Target, an ANTAR domain-containing protein from Streptomyces: MPIDAAAHFPIERQYVAIERDDLLKKIAGLEKEVGQLRQALVSHAVIDQAIGMVITHGRLLPDQGWDVLRTVSQNTNTKVRLIAEQIVQWPYSGRLPQDIQQALEAALARA

Starting binder, a 126-residue nanobody: EVQLVESGGGVVQPGGSLRLSCAASGFSFNFYAMHWVRQAPGKGPEWVSSINPFGDETLYADSVKGRFTISRDNSKNTLYLQMNSLRPEDTALYYCARTGQKSNVGWPSLEAIDYSSQGTLVTVSS

Here is the predicted structure of the unmutated complex.
Amino acid sequence: MPIDAAAHFPIERQYVAIERDDLLKKIAGLEKEVGQLRQALVSHAVIDQAIGMVITHGRLLPDQGWDVLRTVSQNTNTKVRLIAEQIVQWPYSGRLPQDIQQALEAALARA
Amino acid sequence: EVQLVESGGGVVQPGGSLRLSCAASGFSFNFYAMHWVRQAPGKGPEWVSSINPFGDETLYADSVKGRFTISRDNSKNTLYLQMNSLRPEDTALYYCARTGQKSNVGWPSLEAIDYSSQGTLVTVSS
């Protein structure tokens, strides 16, 4: 909001305006950070669900699940999140895309 | 190589029960949706039931709903069909089948099947 130019502001009002501006910038920064953290939580939730399914399906130790997903991601040139989404839907779709299934089978055999 | 070997067929009276088994080998059984299909004398194949790779989603033909139960044990690579309250109309060659992963056809579809067993005869007669 543009402030009408007054020829002169008292020094006390200038200090208050500066402090308010600093607080608004800090609030905007915190809101941006909260938004980024919320997006990261959503992304991690689907990946964590897929890890749980992979370790159960492959009879792996929990620590091995992430490495399997990363290996499948590397071998299919596909983002881990997209692979995780396919795995989470697998019980309902009844199948995985062929390249993802082949990479997952190979990764599980090596684990 | 993919092998599907079923067992448990036989002759049973109406109202009786049978349990079919299908042992799988040569592939990662737990990655595939599985089906039971039957073929009565002089008729074409009829889809009976399907189960997803995890065993937690099942589908049944209307003609068998409430009487048949499909299940699987992924640790034993085995598919099952529990058939209760059998009727003469259930007389057929029963075989198990695997969903192919090369098809764009969704589950469950007979057109998506890429391997099937030889079949076991179930005869329901008094």

The site on the target combines helical residues (Met53, His57, Trp90 to Ser93, and several from Gln98 to Leu108) with a short loop, Gly94 to Leu96. Numbering runs sequentially along each chain and follows no antibody scheme. All structures and effects on binding here are computed predictions, not laboratory measurements. Each design is built on and compared with the template, the best design so far.

## Design 1: N104D and V105I

The binder's Asn104 makes a backbone hydrogen bond to target Arg95, which Val105 only grazes. The predicted affinity conferred by N104D with V105I trails that of the template, so neither swap is kept. No reliable pose emerges, and this design cannot separate their effects.

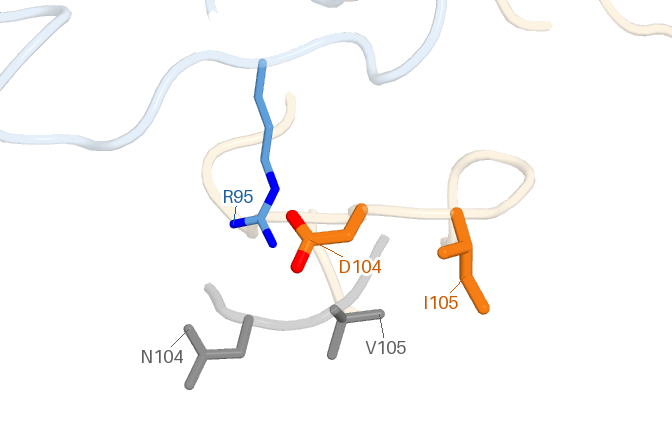
N104D and V105I laid onto the template's pose near target Arg95, with old side chains gray, new ones orange and target residues blue. Each close-up shows one of several predicted models, with close polar atoms joined by dashes; the description keeps to bonds found in a majority of the models.

## Design 2: E57I

The binder's Glu57 brushes target Pro91 and Tyr92. With E57I, the predicted hold on the target is far tighter, and this design becomes the template. Ile57 packs against both residues, and binder Phe31 gains contact with target Leu96. A nonpolar side chain probably suits these two rings better than a carboxylate, which is costly to remove from water.

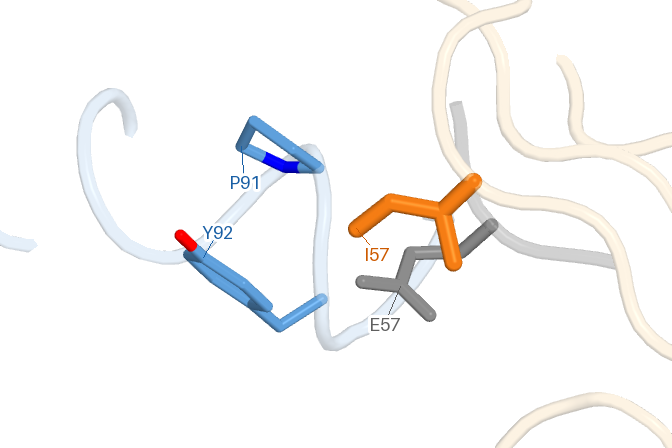
E57I beside target Pro91 and Tyr92.

## Design 3: N104D

N104D now comes alone, at the binder position whose backbone bonds to target Arg95. The design is predicted to bind about as well as the template, which stays. The bond survives, as it needs no particular side chain, and binder Trp107 adds one to the backbone of target Ser93. This suggests that V105I or the pairing hurt design 1, although the template has changed since.

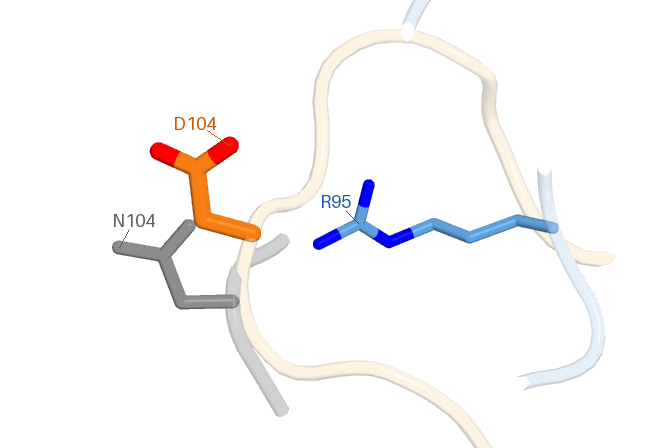
N104D beside target Arg95.

## Design 4: N52H

The binder's Asn52 hydrogen-bonds to the backbone of target Pro91. In the N52H variant, predicted binding is far weaker than in the template. The binder cannot be placed with confidence. A bulkier, rigid ring probably cannot reproduce the geometry of the small amide's bond.

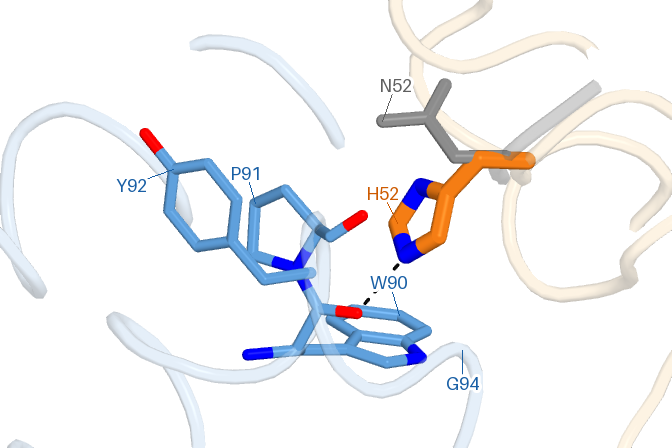
N52H with target Trp90, Pro91, Tyr92 and Gly94.

## Design 5: G100S

The binder's Gly100 has only faint contact with target Arg95. Variant G100S is predicted to be a poorer binder than the template. Ser100 is just as marginal a contact. Binder Trp107 gains a hydrogen bond to the backbone of target Ser93, while binder Gln101 loses its packing against target Gln98. Glycine may allow a loop shape that serine disfavors.

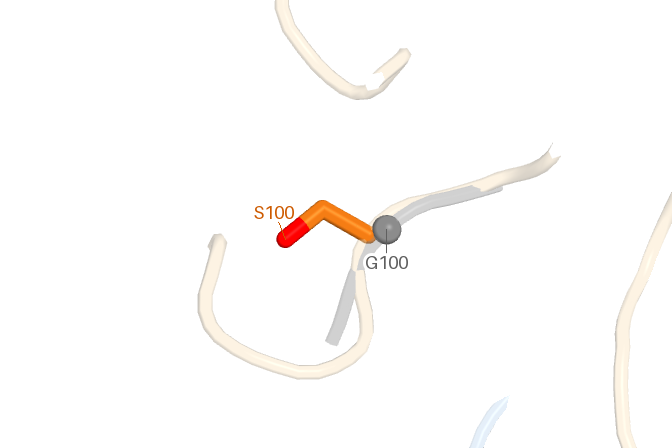
G100S, with no target residue near enough to draw.

## Design 6: Y32D

The binder's Tyr32 hydrogen-bonds to target Gln101. The computed affinity with Y32D falls far below the template's. Asp32 scarcely reaches that residue and the pose shifts. The binder's own Gln101 loses its contacts with target Gln98 and Gln101, though the Gly100 backbone gains a bond to target Arg95. Aspartate is probably too short to stand in for tyrosine.

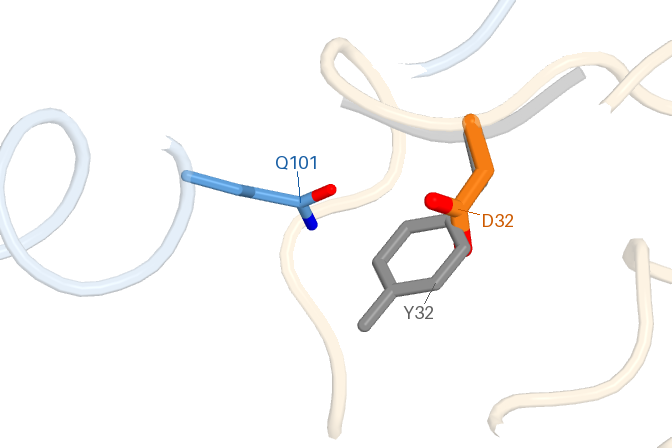
Y32D near target Gln101, with the old binder laid onto the new pose.

## Design 7: F31L and F54H

The binder's Phe31 lies against target Trp90, Leu96, Gln101, Leu104, Glu105 and Leu108, and its Phe54 against Met53, His57, Trp90 and Pro91. With F31L and F54H together, the modelled hold is far looser than the template's. No dependable pose results. Both swaps reduce nonpolar surface at largely hydrophobic patches, so either could be responsible.

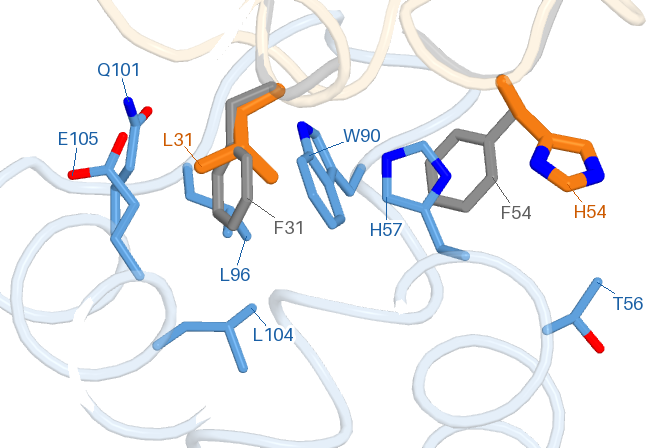
F31L and F54H laid onto the template's pose, with target residues including His57, Trp90, Leu96 and Leu104.

## Design 8: D56T and S103P

The binder's Asp56 has no steady target contact, while its Ser103 backbone bonds to target Arg95. With D56T and S103P, the design is predicted to bind more tightly, and both swaps enter the template. Neither new residue touches the target consistently. Instead, the binder's Lys102 backbone bonds to Arg95, and Trp107 bonds to the backbone of target Ser93. Proline may settle the loop in a useful shape, but neither swap is tested alone.

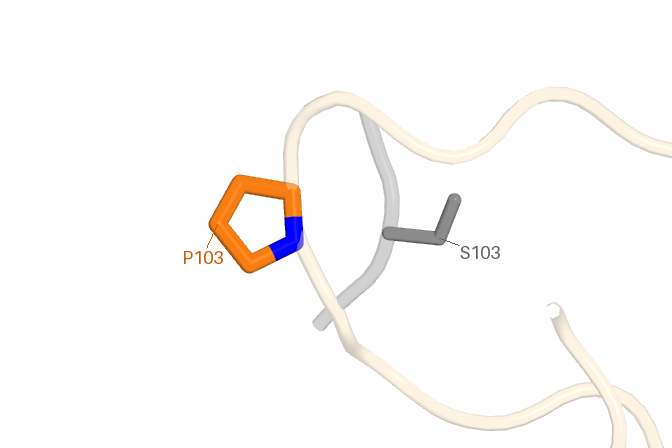
S103P, with no target residue close enough to show.

## Design 9: N30S

The binder's Asn30 rests against target His57 and bonds to it through the backbone. In the N30S variant, computed binding is weaker than in the template. Ser30 hydrogen-bonds to His57 but no longer packs there, while binder Phe31 picks up contact with it. The longer amide probably fits this histidine more fully.

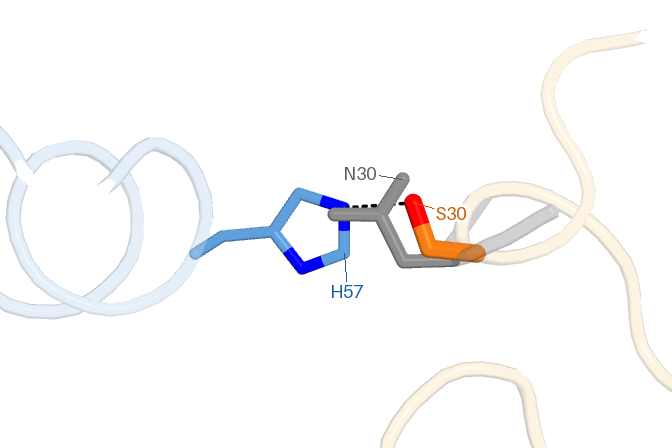
N30S beside target His57.

## Design 10: F54A

The binder's Phe54 covers the patch formed by target Met53, His57, Trp90 and Pro91. Variant F54A is modelled as a severely compromised binder relative to the template. Its placement is uncertain, probably because a methyl group leaves most of the ring's space empty.

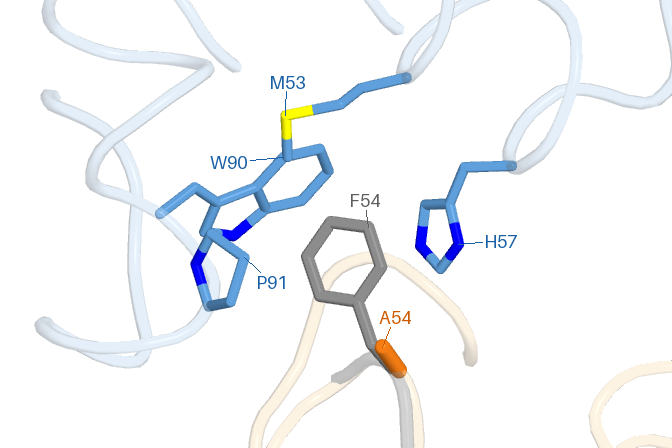
F54A laid onto the template's pose, with target Met53, His57, Trp90 and Pro91.

## Design 11: A33T and I57F

The binder's Ala33 grazes target Gly94, and its Ile57 packs against target Tyr92. The predicted affinity conferred by A33T with I57F roughly equals that of the template, so neither is kept. Thr33 bonds to the Gly94 backbone, Phe57 only skims Pro91 and Tyr92, and binder Phe31 loses contact with target Leu96. Gains and losses may cancel, or both swaps may matter little.

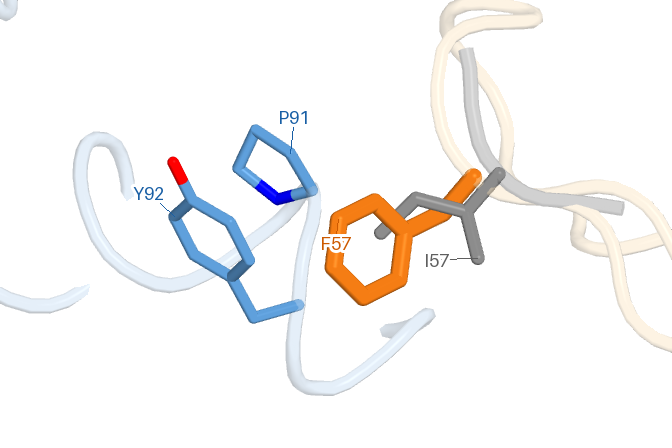
I57F beside target Pro91 and Tyr92.

## Design 12: F31K

The binder's Phe31 sits among target Trp90, Leu96, Leu104 and Leu108, and also touches Gln101 and Glu105. F31K makes the predicted hold far looser than the template's. No trustworthy pose is found. Burying a charge among these nonpolar residues is probably too costly, even with Glu105 nearby.

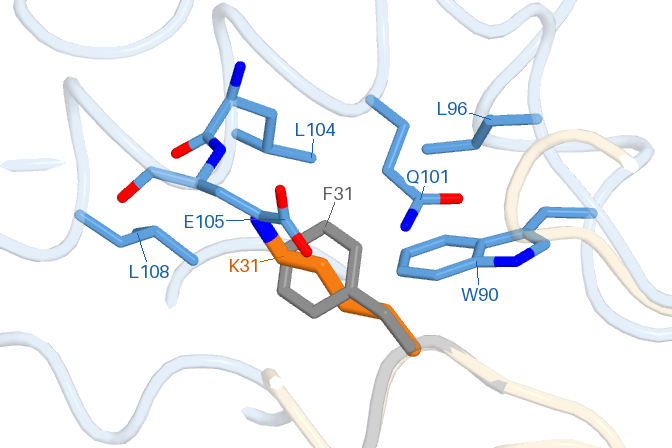
F31K laid onto the template's pose, with target Trp90, Leu96, Gln101, Leu104, Glu105 and Leu108.

## Design 13: K102Y

The binder's Lys102 reaches target Arg95 through a backbone hydrogen bond. With K102Y, the design is expected to bind more loosely than the template. Tyr102 keeps that bond, so the contacts do not explain the loss.

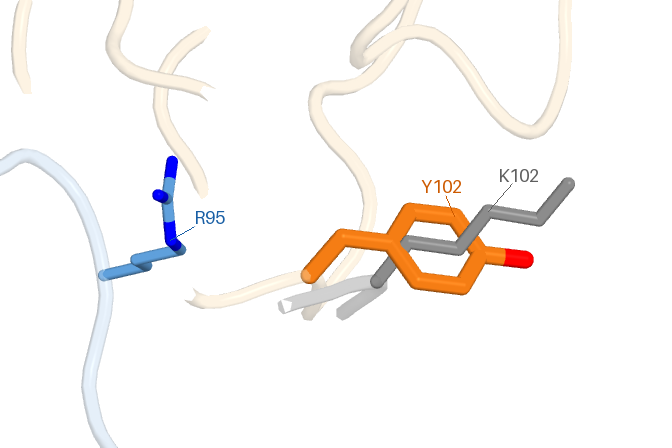
K102Y beside target Arg95.

## Design 14: F54H

F54H now comes alone, replacing the binder ring that meets target Met53, His57, Trp90 and Pro91. In this variant, predicted binding is far weaker than in the template. The pose is unreliable. Histidine is aromatic but smaller and more polar, which suggests that a ring alone is not enough. This swap could account for design 7, leaving the effect of F31L unknown.

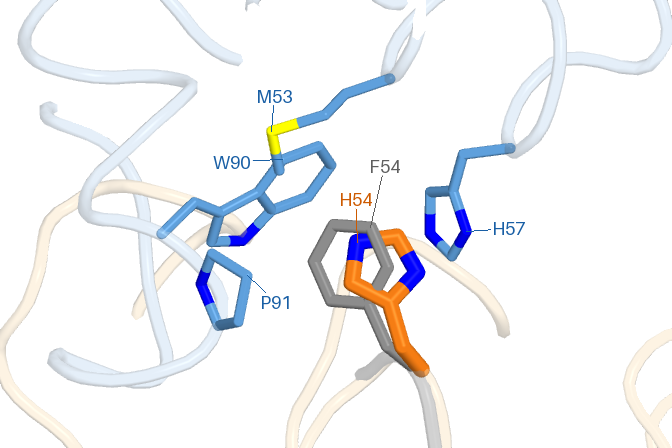
F54H laid onto the template's pose, with target Met53, His57, Trp90 and Pro91.

## Design 15: S28D

The binder's Ser28 sits against target Glu105 and hydrogen-bonds to it. Variant S28D is predicted to be a far poorer binder than the template. It yields no convincing pose. The likely cause is that a hydrogen-bond donor gives way to a negative charge facing another one.

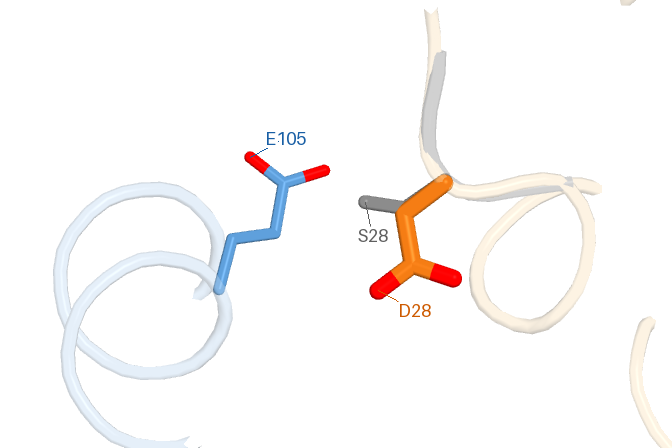
S28D laid onto the template's pose beside target Glu105.

## Design 16: K102S

The binder's Lys102 bonds to target Arg95 through its main chain. The computed affinity conferred by K102S about matches that of the template, which stays. Ser102 keeps the bond, and the binder's Gly100 backbone adds another to Arg95. Lysine's charge seems dispensable, so tyrosine's bulk is the likelier problem in design 13.

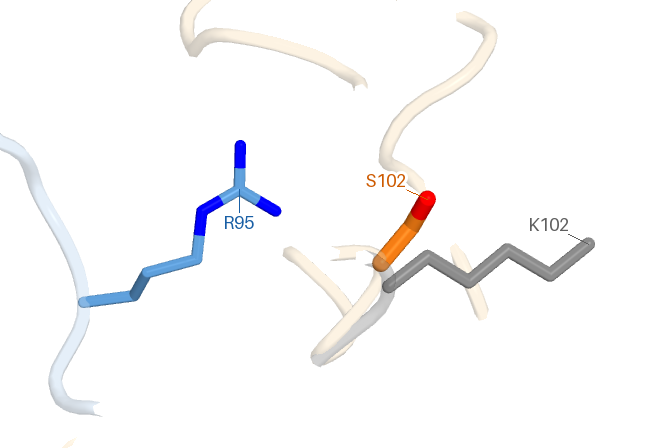
K102S beside target Arg95.

## Design 17: A112E

The binder's Ala112 lies just within reach of target Arg95. With A112E, the predicted hold is neither clearly tighter nor looser, and the swap is not kept. Glu112 forms a salt bridge with Arg95, while binder Phe31 loses contact with target Leu96. The charge pair may only repay the cost of shedding water.

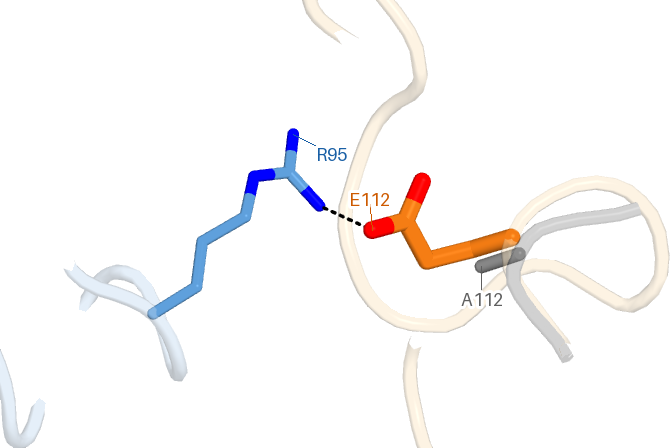
A112E beside target Arg95.

## Design 18: F54M

The binder's Phe54 spans the target from Met53 and His57 to Trp90 and Pro91. With F54M, the design is predicted to bind far more loosely than the template. Met54 retains only Trp90 and Pro91. New contacts from binder Asn30 and Phe31 to target His57, and from binder Ile57 to target Pro91, do not compensate. Together with alanine and histidine, this suggests that the patch needs a side chain both broad and nonpolar.

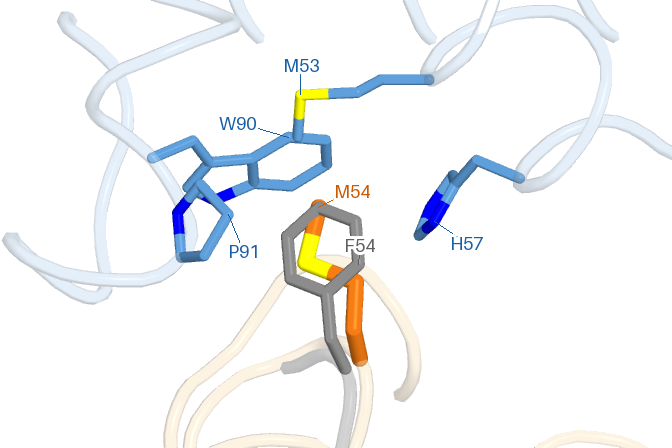
F54M with target Met53, His57, Trp90 and Pro91.

## Design 19: G106P

The binder's Gly106 lightly touches target Arg95. In the G106P variant, predicted binding is stronger than in the template, and the swap is kept. Pro106 still only brushes Arg95. The binder's Gly100 backbone gains a bond to that arginine, while Trp107 loses its bond to the backbone of target Ser93. Proline may help by stiffening the loop in its bound shape.

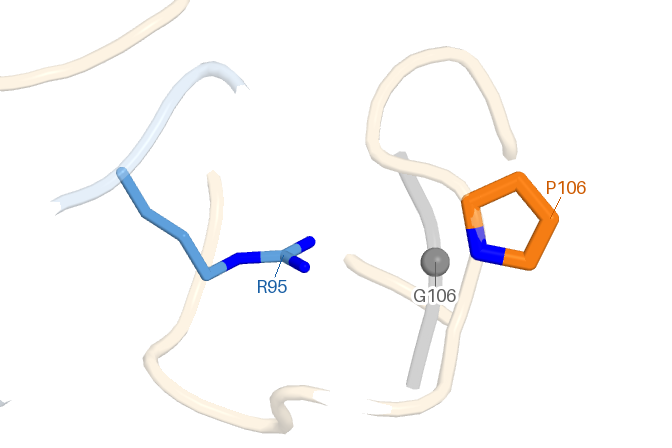
G106P beside target Arg95.

## The best design

Design 19 ranks best overall, carrying D56T, E57I, S103P and G106P. It is predicted to bind far better than the starting nanobody, and its interface is modelled with confidence.

Its sequence: EVQLVESGGGVVQPGGSLRLSCAASGFSFNFYAMHWVRQAPGKGPEWVSSINPFGTITLYADSVKGRFTISRDNSKNTLYLQMNSLRPEDTALYYCARTGQKPNVPWPSLEAIDYSSQGTLVTVSS

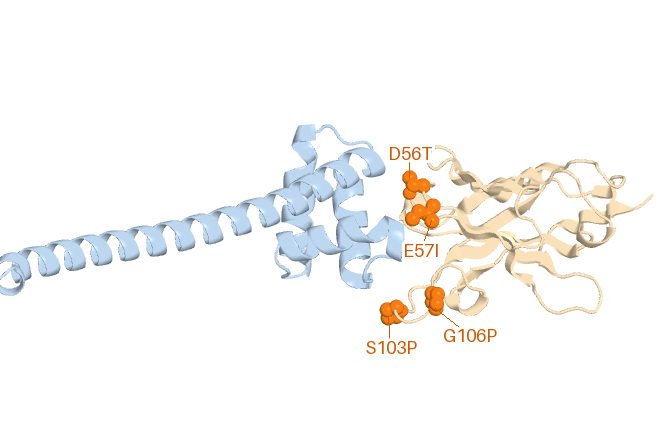
The whole final complex, with the target pale blue, the binder pale orange and the side chains that differ from the start as orange spheres.

## What this target wants

The predictions favor phenylalanine at binder positions 31 and 54, covering two largely hydrophobic patches that share target Trp90. Lysine at 31 is heavily penalized, as are alanine, histidine and methionine at 54. At position 57, next to target Tyr92, nonpolar isoleucine is strongly preferred to glutamate.

Around this core, the predictions favor polar side chains of matching reach: Ser28 for target Glu105, Asn30 for target His57, Tyr32 for target Gln101 and Asn52 for the backbone of target Pro91. They argue against aspartate at 28 or 32, histidine at 52 and, less strongly, serine at 30.

The binder loop from 100 to 107 holds target Arg95 through its backbone and lays Trp107 against target Ser93 and Gly94, so its shape seems to matter more than its charge. The favored loop has glycine at 100, lysine or serine rather than tyrosine at 102, and proline at 106. It also has proline at 103, tested only alongside D56T. Acidic side chains near Arg95 bring no predicted gain, even when a salt bridge forms.